# Mutations in a minibinder against a putative pre-16S rRNA nuclease

The target is a putative pre-16S rRNA nuclease from a Porticoccaceae bacterium.

Target sequence: MPRDARCQALIGFDFGLKRIGVATANITAKIATPLIVLNAKNGVPDWRSVSRIIDEWSPDLLVIGLPLNMDDSDGELSGRAKKFARQLSARFNKRAVMVDERLSSHEATKFRPSGKLDDLAAAFILETWLNAPSSASNP

Starting minibinder: MTEAEKLFEENKPKWLSGSEEGLVEGIKAMQDKIKEIRSREGYDEKDLQDAYKYQRILIKELFKLLRARQ

Structure prediction before any mutation:
Amino acid sequence: MPRDARCQALIGFDFGLKRIGVATANITAKIATPLIVLNAKNGVPDWRSVSRIIDEWSPDLLVIGLPLNMDDSDGELSGRAKKFARQLSARFNKRAVMVDERLSSHEATKFRPSGKLDDLAAAFILETWLNAPSSASNP
Amino acid sequence: MTEAEKLFEENKPKWLSGSEEGLVEGIKAMQDKIKEIRSREGYDEKDLQDAYKYQRILIKELFKLLRARQ
Repeated sequence: MPRDARCQALIGFDFGLKRIGVATANITAKIATPLIVLNAKNGVPDWRSVSRIIDEWSPDLLVIGLPLNMDDSDGELSGRAKKFARQLSARFNKRAVMVDERLSSHEATKFRPSGKLDDLAAAFILETWLNAPSSASNP
Repeated sequence: MTEAEKLFEENKPKWLSGSEEGLVEGIKAMQDKIKEIRSREGYDEKDLQDAYKYQRILIKELFKLLRARQ
């Protein structure tokens, strides 16, 4: 729909202190696909690498996983993920939302035997948003 | 030639015809191929990586098409 065109492309992030997984999705197709795993130092990526991804895909919305503790509490990592989301939004002038990572399918982790699961995890974060956009929260 | 590359090349005229419907069909077909490959015990990692590669190409083309309509 032309009136919803602003929300056609998504970039998703699986935040981590050493690695950040990145994925893309298109709302019309409702299918997410992994892109790349970025190295990070204490949760800080090379922002030039992030900028190139944003320039290439021109996303209308950024979706970041919220890694809550199993007891539903915020931990240090969730606070860092929220900060990362706010930095993304500020740096690139894009709306950022958070989705609960515990809602992702555990089946995704069983079929990547060679090991870099972070960008696939970002794809499942995007699928979580695609399936239930109203469940997203602000960072 | 991987299974994903073969599938993409066989359908390329249809999927890249410039229609939204063709692009969405291709994206979904690659999703089905990815699911099939992931269901195999000992699947070839190159097959899966190629399927994601072609899916990304199709998603990017769909995005370009939709933006050109605005």

All structures and changes in binding described here are computed predictions, not measurements.

Round 1. Q31E places an acid in the binder's second helix, where glutamine rests against target I31. Predicted affinity is essentially unchanged, and the starting design remains the running best. Glutamate keeps the I31 contact, probably because its shape is so similar, but lies near the like charge of target E127. Elsewhere, binder K60 gains packing against target E56.

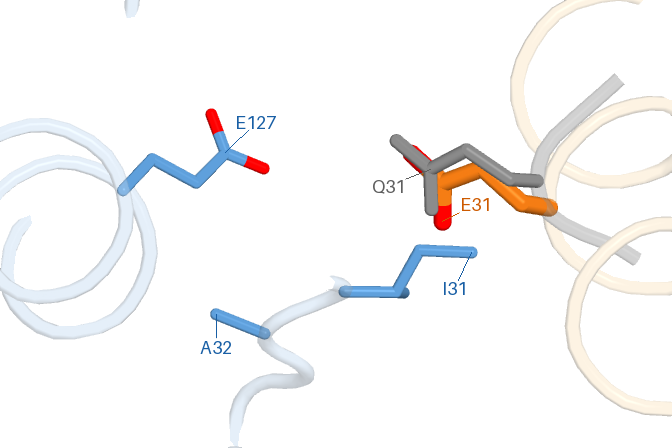
Q31E near target I31, A32 and E127, with the old side chain in gray, the new one in orange and target residues in blue. These views use one predicted model apiece and draw its polar contacts as dashes; only those that persist from model to model count as bonds in the text.

Round 2. R69Q removes a positive charge near the end of the binder's third helix, where arginine makes no lasting contact with the target. The mutation is predicted to be harmless but is not kept. Glutamine also stays clear of the target.

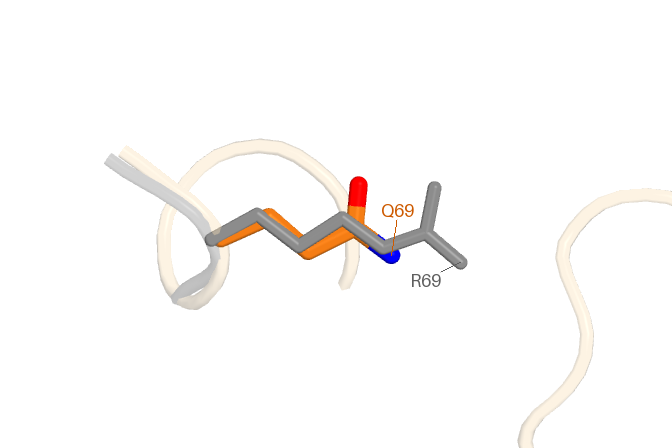
R69Q, with no target residue close enough to be drawn.

Round 3. Q31F puts an aromatic ring in place of the glutamine beside target I31. The variant ranks lower, and its position on the target is uncertain. Although isoleucine is a hydrophobic partner, a rigid ring may fit here less well than slender glutamine or glutamate.

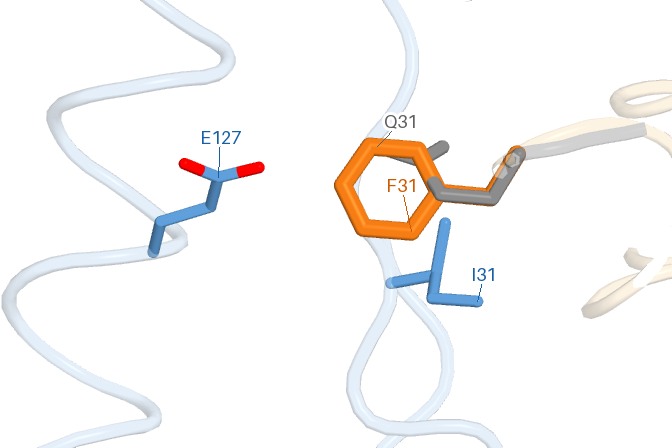
Q31F laid onto the earlier design's pose, with target I31 and E127.

Round 4. Q70K adds positive charge at the binder's last residue, which has no stable partner on the target. Predicted affinity falls, and the complex is no longer reliably modelled. The contacts do not explain this loss.

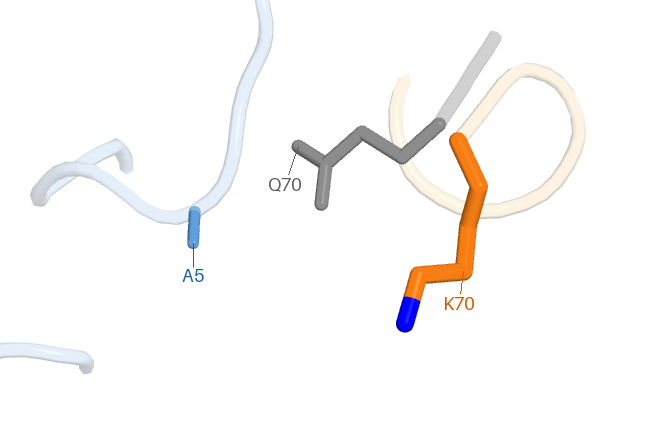
Q70K with target A5.

Round 5. R38K exchanges one basic residue for another in the second helix, where arginine lies against target F111. The mutation is predicted to diminish binding, and no dependable arrangement emerges. Lysine's compact charged tip may suit the aromatic ring less well than arginine's flat, delocalized group.

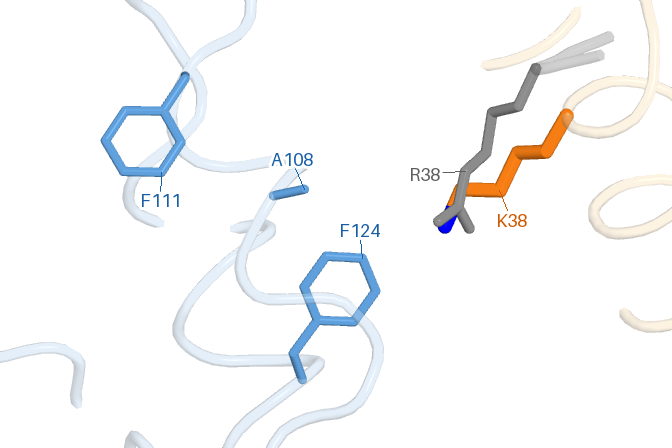
R38K with target A108, F111 and F124.

Round 6. R56E reverses a charge in the third helix. The arginine lies across target T33 and L35 and hydrogen-bonds to the backbone of target P34. This change is expected to reduce affinity, and the binder's placement becomes doubtful. Glutamate is shorter and cannot donate a hydrogen bond to a backbone carbonyl, so it probably fails to anchor the helix on this strand.

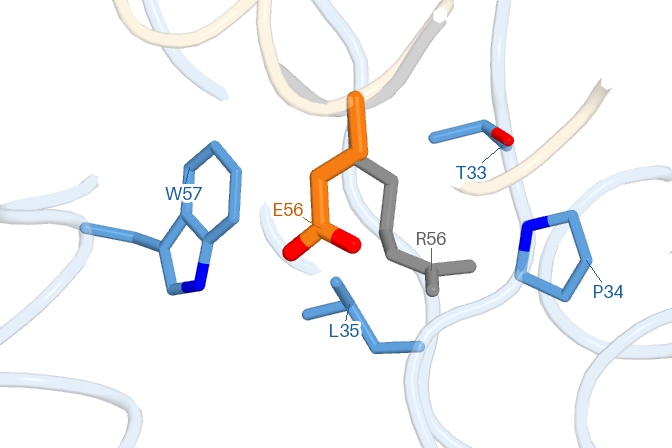
R56E laid onto the earlier design's pose, with target T33, P34, L35 and W57.

Round 7. Q31K replaces the glutamine touching target I31 with lysine. It is predicted to be harmful and leaves the binding mode unresolved. Lysine could in principle pair with target E127, yet glutamate fares better here, suggesting that a glutamine-like shape matters more than complementary charge.

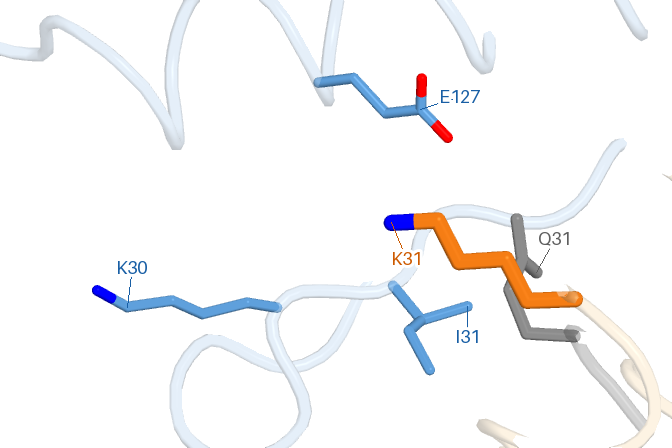
Q31K with target K30, I31 and E127.

Round 8. I27H introduces a polar ring into the second helix, where isoleucine nestles against target A29 and I31. The design ranks lower, without a trustworthy model of the complex. Histidine is likely a poorer match for these aliphatic side chains than the branched hydrocarbon it replaces.

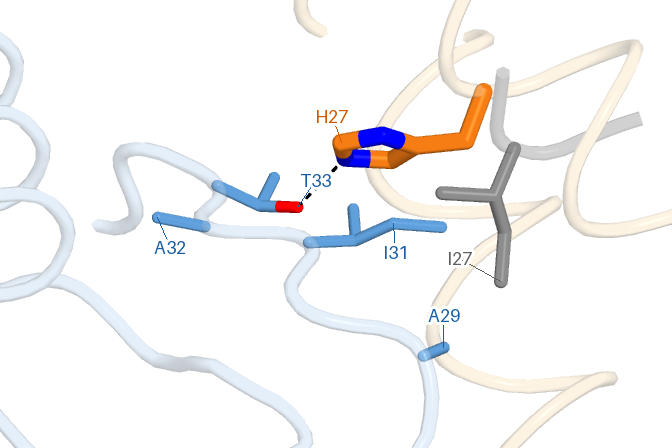
I27H with target A29, I31, A32 and T33.

Round 9. Y52S removes a ring in the third helix that covers target P34 and L120. Predicted affinity drops, and the model cannot place the binder with certainty. Serine is probably too small and polar to shield this hydrophobic patch.

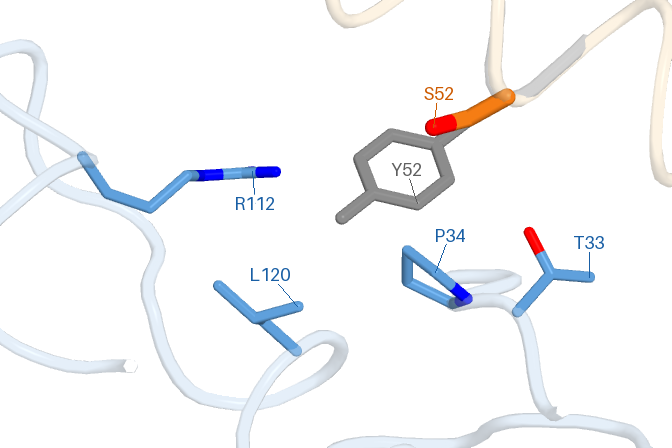
Y52S laid onto the earlier design's pose, with target T33, P34, R112 and L120.

Round 10. R67N shortens and neutralizes a third-helix residue that only grazes target S58. The mutation is predicted to diminish binding, with the geometry left unclear. So faint a contact explains little, though the loss of reach or asparagine's low helix propensity could contribute.

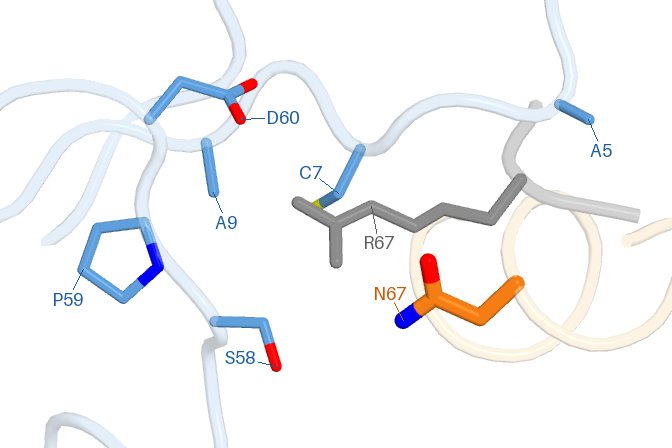
R67N with target A5, C7, A9, S58, P59 and D60.

Round 11. L66R puts a long, charged side chain in the third helix, where leucine makes marginal contact with target N26 and T28. The variant ranks lower and does not settle into a reliable position. Arginine may be too large for the space beside these residues.

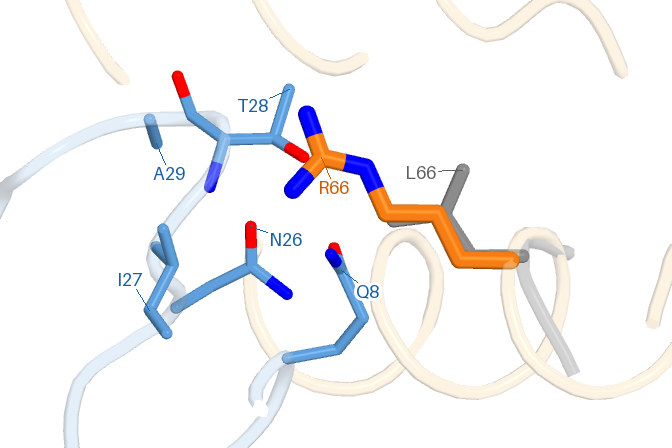
L66R laid onto the earlier design's pose, with target Q8, N26, I27, T28 and A29.

Round 12. Y43H changes the ring in the loop between the binder's second and third helices, where tyrosine touches target F111. The ranking hardly moves, and the starting design is still the running best. The variant's placement is uncertain, so this is only weak evidence that histidine can stand in for tyrosine.

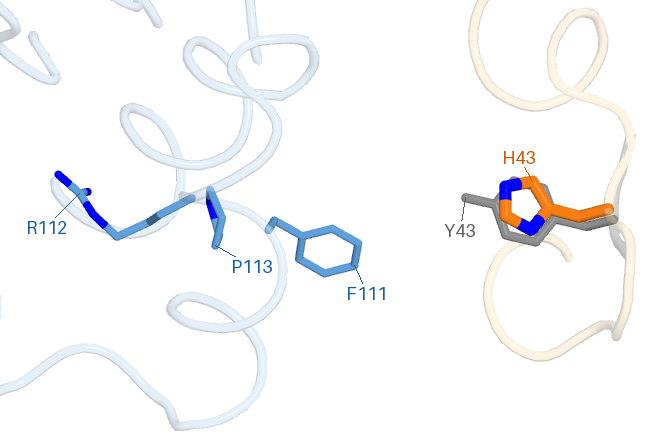
Y43H with target F111, R112 and P113.

Round 13. L66Q substitutes an amide for the leucine that skims target N26 and T28. Predicted affinity rises sharply, and this variant becomes the running best. Q66 hydrogen-bonds to target Q8, N26 and T28 and also lies against Q8. An amide both donates and accepts hydrogen bonds, so it plausibly satisfies a polar cluster that leucine cannot, without the length or charge of arginine.

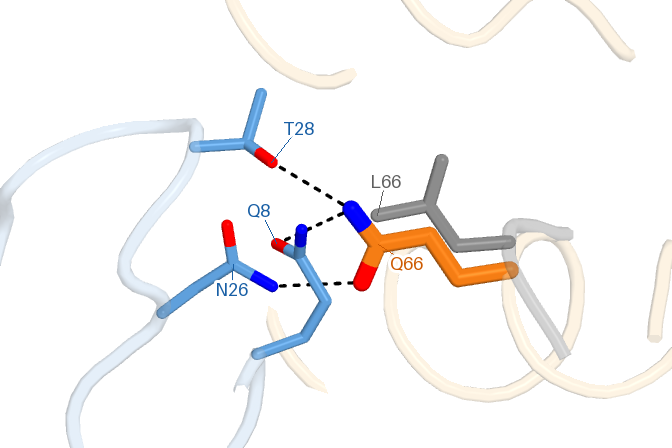
L66Q with target Q8, N26 and T28.

Round 14. R38M, made on the design carrying Q66, replaces an arginine that now only brushes target F111 and L120. Predicted binding holds level, and the mutation is not retained. Methionine settles against F111, so a positive charge appears unnecessary. Its sulfur, like arginine's flat head, may suit the ring better than lysine's tip, although lysine was tried on a different background.

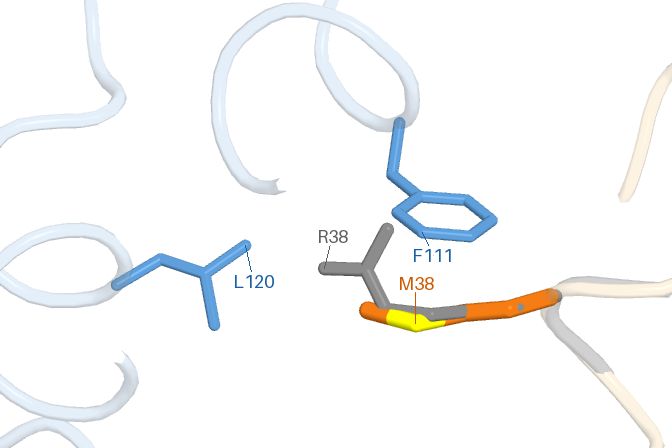
R38M with target F111 and L120.

Round 15. Q66Y replaces the glutamine bonded to target Q8, N26 and T28 with tyrosine. The variant ranks far lower, and no convincing complex is obtained. A hydroxyl on a bulky ring probably cannot reproduce the amide's network. Together with the leucine and arginine results, this suggests that the site needs both polarity and moderate size.

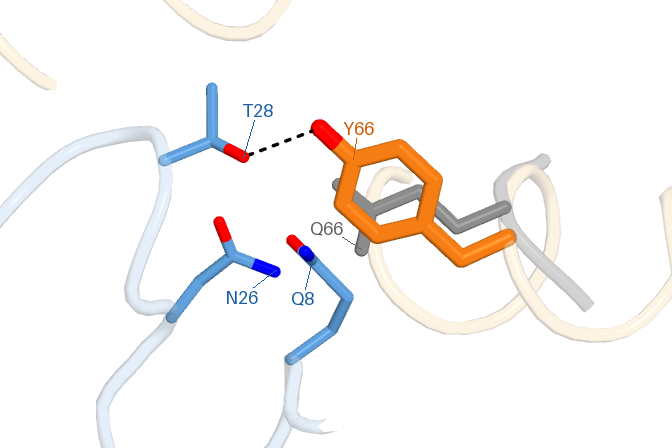
Q66Y with target Q8, N26 and T28.

Round 16. E20D shortens an acidic residue in the second helix that is just within reach of target T28. The change is predicted to be harmless and is not carried forward. Aspartate has no persistent target contact, which implies that the original one contributes little.

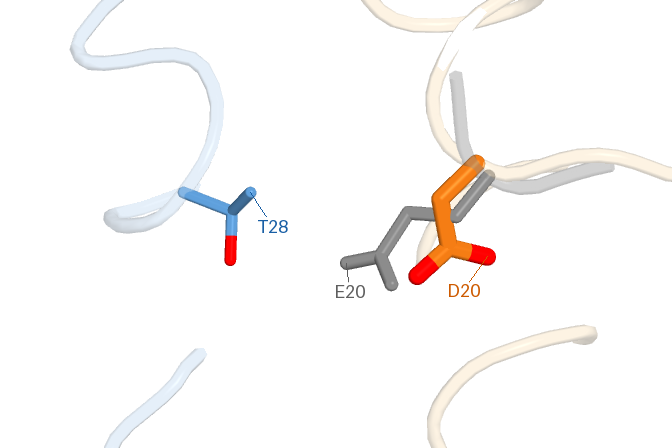
E20D with target T28.

Round 17. Y43F removes the hydroxyl from the loop tyrosine, which in the running best has only slight contact with target F111. Expected affinity stays about the same, so tyrosine remains. Phenylalanine leans on target P113 instead. As with histidine, the result suggests a peripheral position that tolerates different rings.

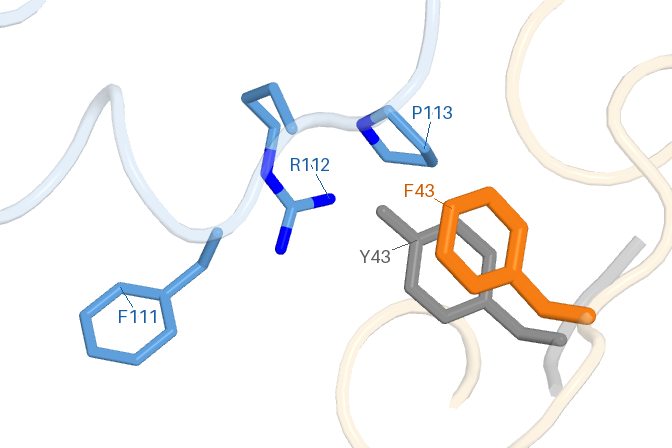
Y43F with target F111, R112 and P113.

Round 18. Q55E acidifies a third-helix glutamine that presses against target T33 and hydrogen-bonds to it. The mutation is expected to reduce affinity. Glutamate nevertheless keeps both interactions. Binder Q31 and R56 gain hydrogen bonds to the backbone of target A32 and L35, respectively, and binder I59 reaches target W57, while binder I27 loses target A29. These shifts do not clearly explain the result, but partly burying a charge may cost more than the added contacts return.

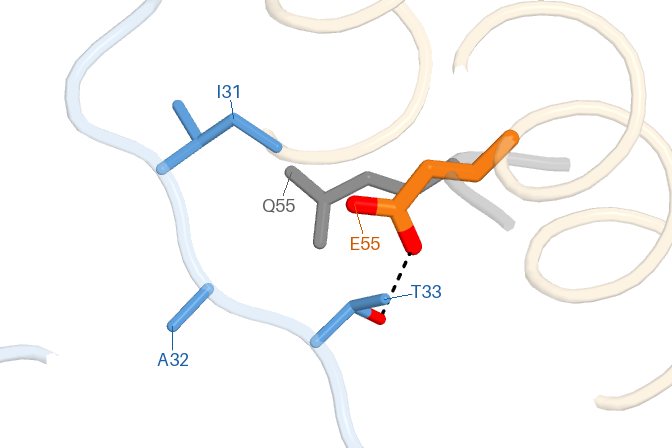
Q55E with target I31, A32 and T33.

Round 19. F63N replaces a third-helix ring that lies against target A9, N26 and W57 with a small amide. It is predicted to boost binding and joins Q66 in the running best. N63 gives up the ring's packing and hydrogen-bonds to target N26. Sitting one helical turn from Q66, it may extend the same polar network, which could outweigh the lost hydrophobic contact.

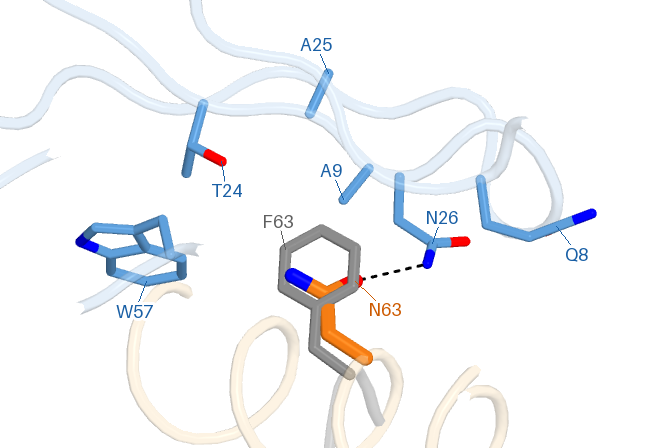
F63N with target Q8, A9, T24, A25, N26 and W57.

The best design overall carries L66Q and F63N. It ranks far higher than the starting design, and its interface is predicted with confidence.

Final minibinder: MTEAEKLFEENKPKWLSGSEEGLVEGIKAMQDKIKEIRSREGYDEKDLQDAYKYQRILIKELNKLQRARQ

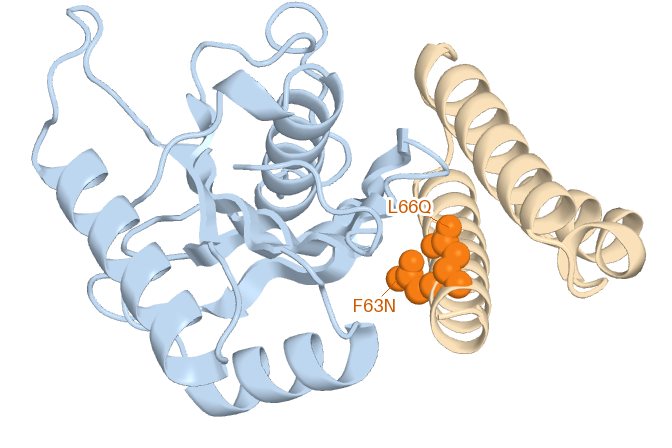
The final complex, with the target in pale blue, the binder in pale orange and the side chains that differ from the start as orange spheres.

The predictions favor a binder whose third helix presents neutral amides to the target's polar patch at Q8, N26 and T28. Glutamine at binder position 66 gives the largest predicted gain, whereas arginine and tyrosine there do worse than the residues they replace. With Q66 present, asparagine is preferred to phenylalanine at 63.

Along the target's T33 to L35 strand, the models favor a neutral hydrogen-bonding side chain at binder position 55, a long donor such as arginine at 56, and a large ring at 52 over target P34. Acids at 55 or 56 and serine at 52 are best avoided. In the final model, binder R67 hydrogen-bonds to the backbone of target S58, and asparagine at that position is disfavored in the starting design. Binder I59 against target T33, L62 against target N26, K28 against target I31 and the salt bridge from K60 to target E56 also contribute contacts, but none of these positions is tested.

On the second helix, the predictions favor an aliphatic residue over histidine at 27, facing target A29 and I31. They accept glutamine or glutamate at 31, but not phenylalanine or lysine, and arginine or methionine at 38 beside target F111. Lysine is disfavored at 38 and, for no evident reason, at 70. The substitutions tried at binder positions 20, 43 and 69 make little difference to predicted binding.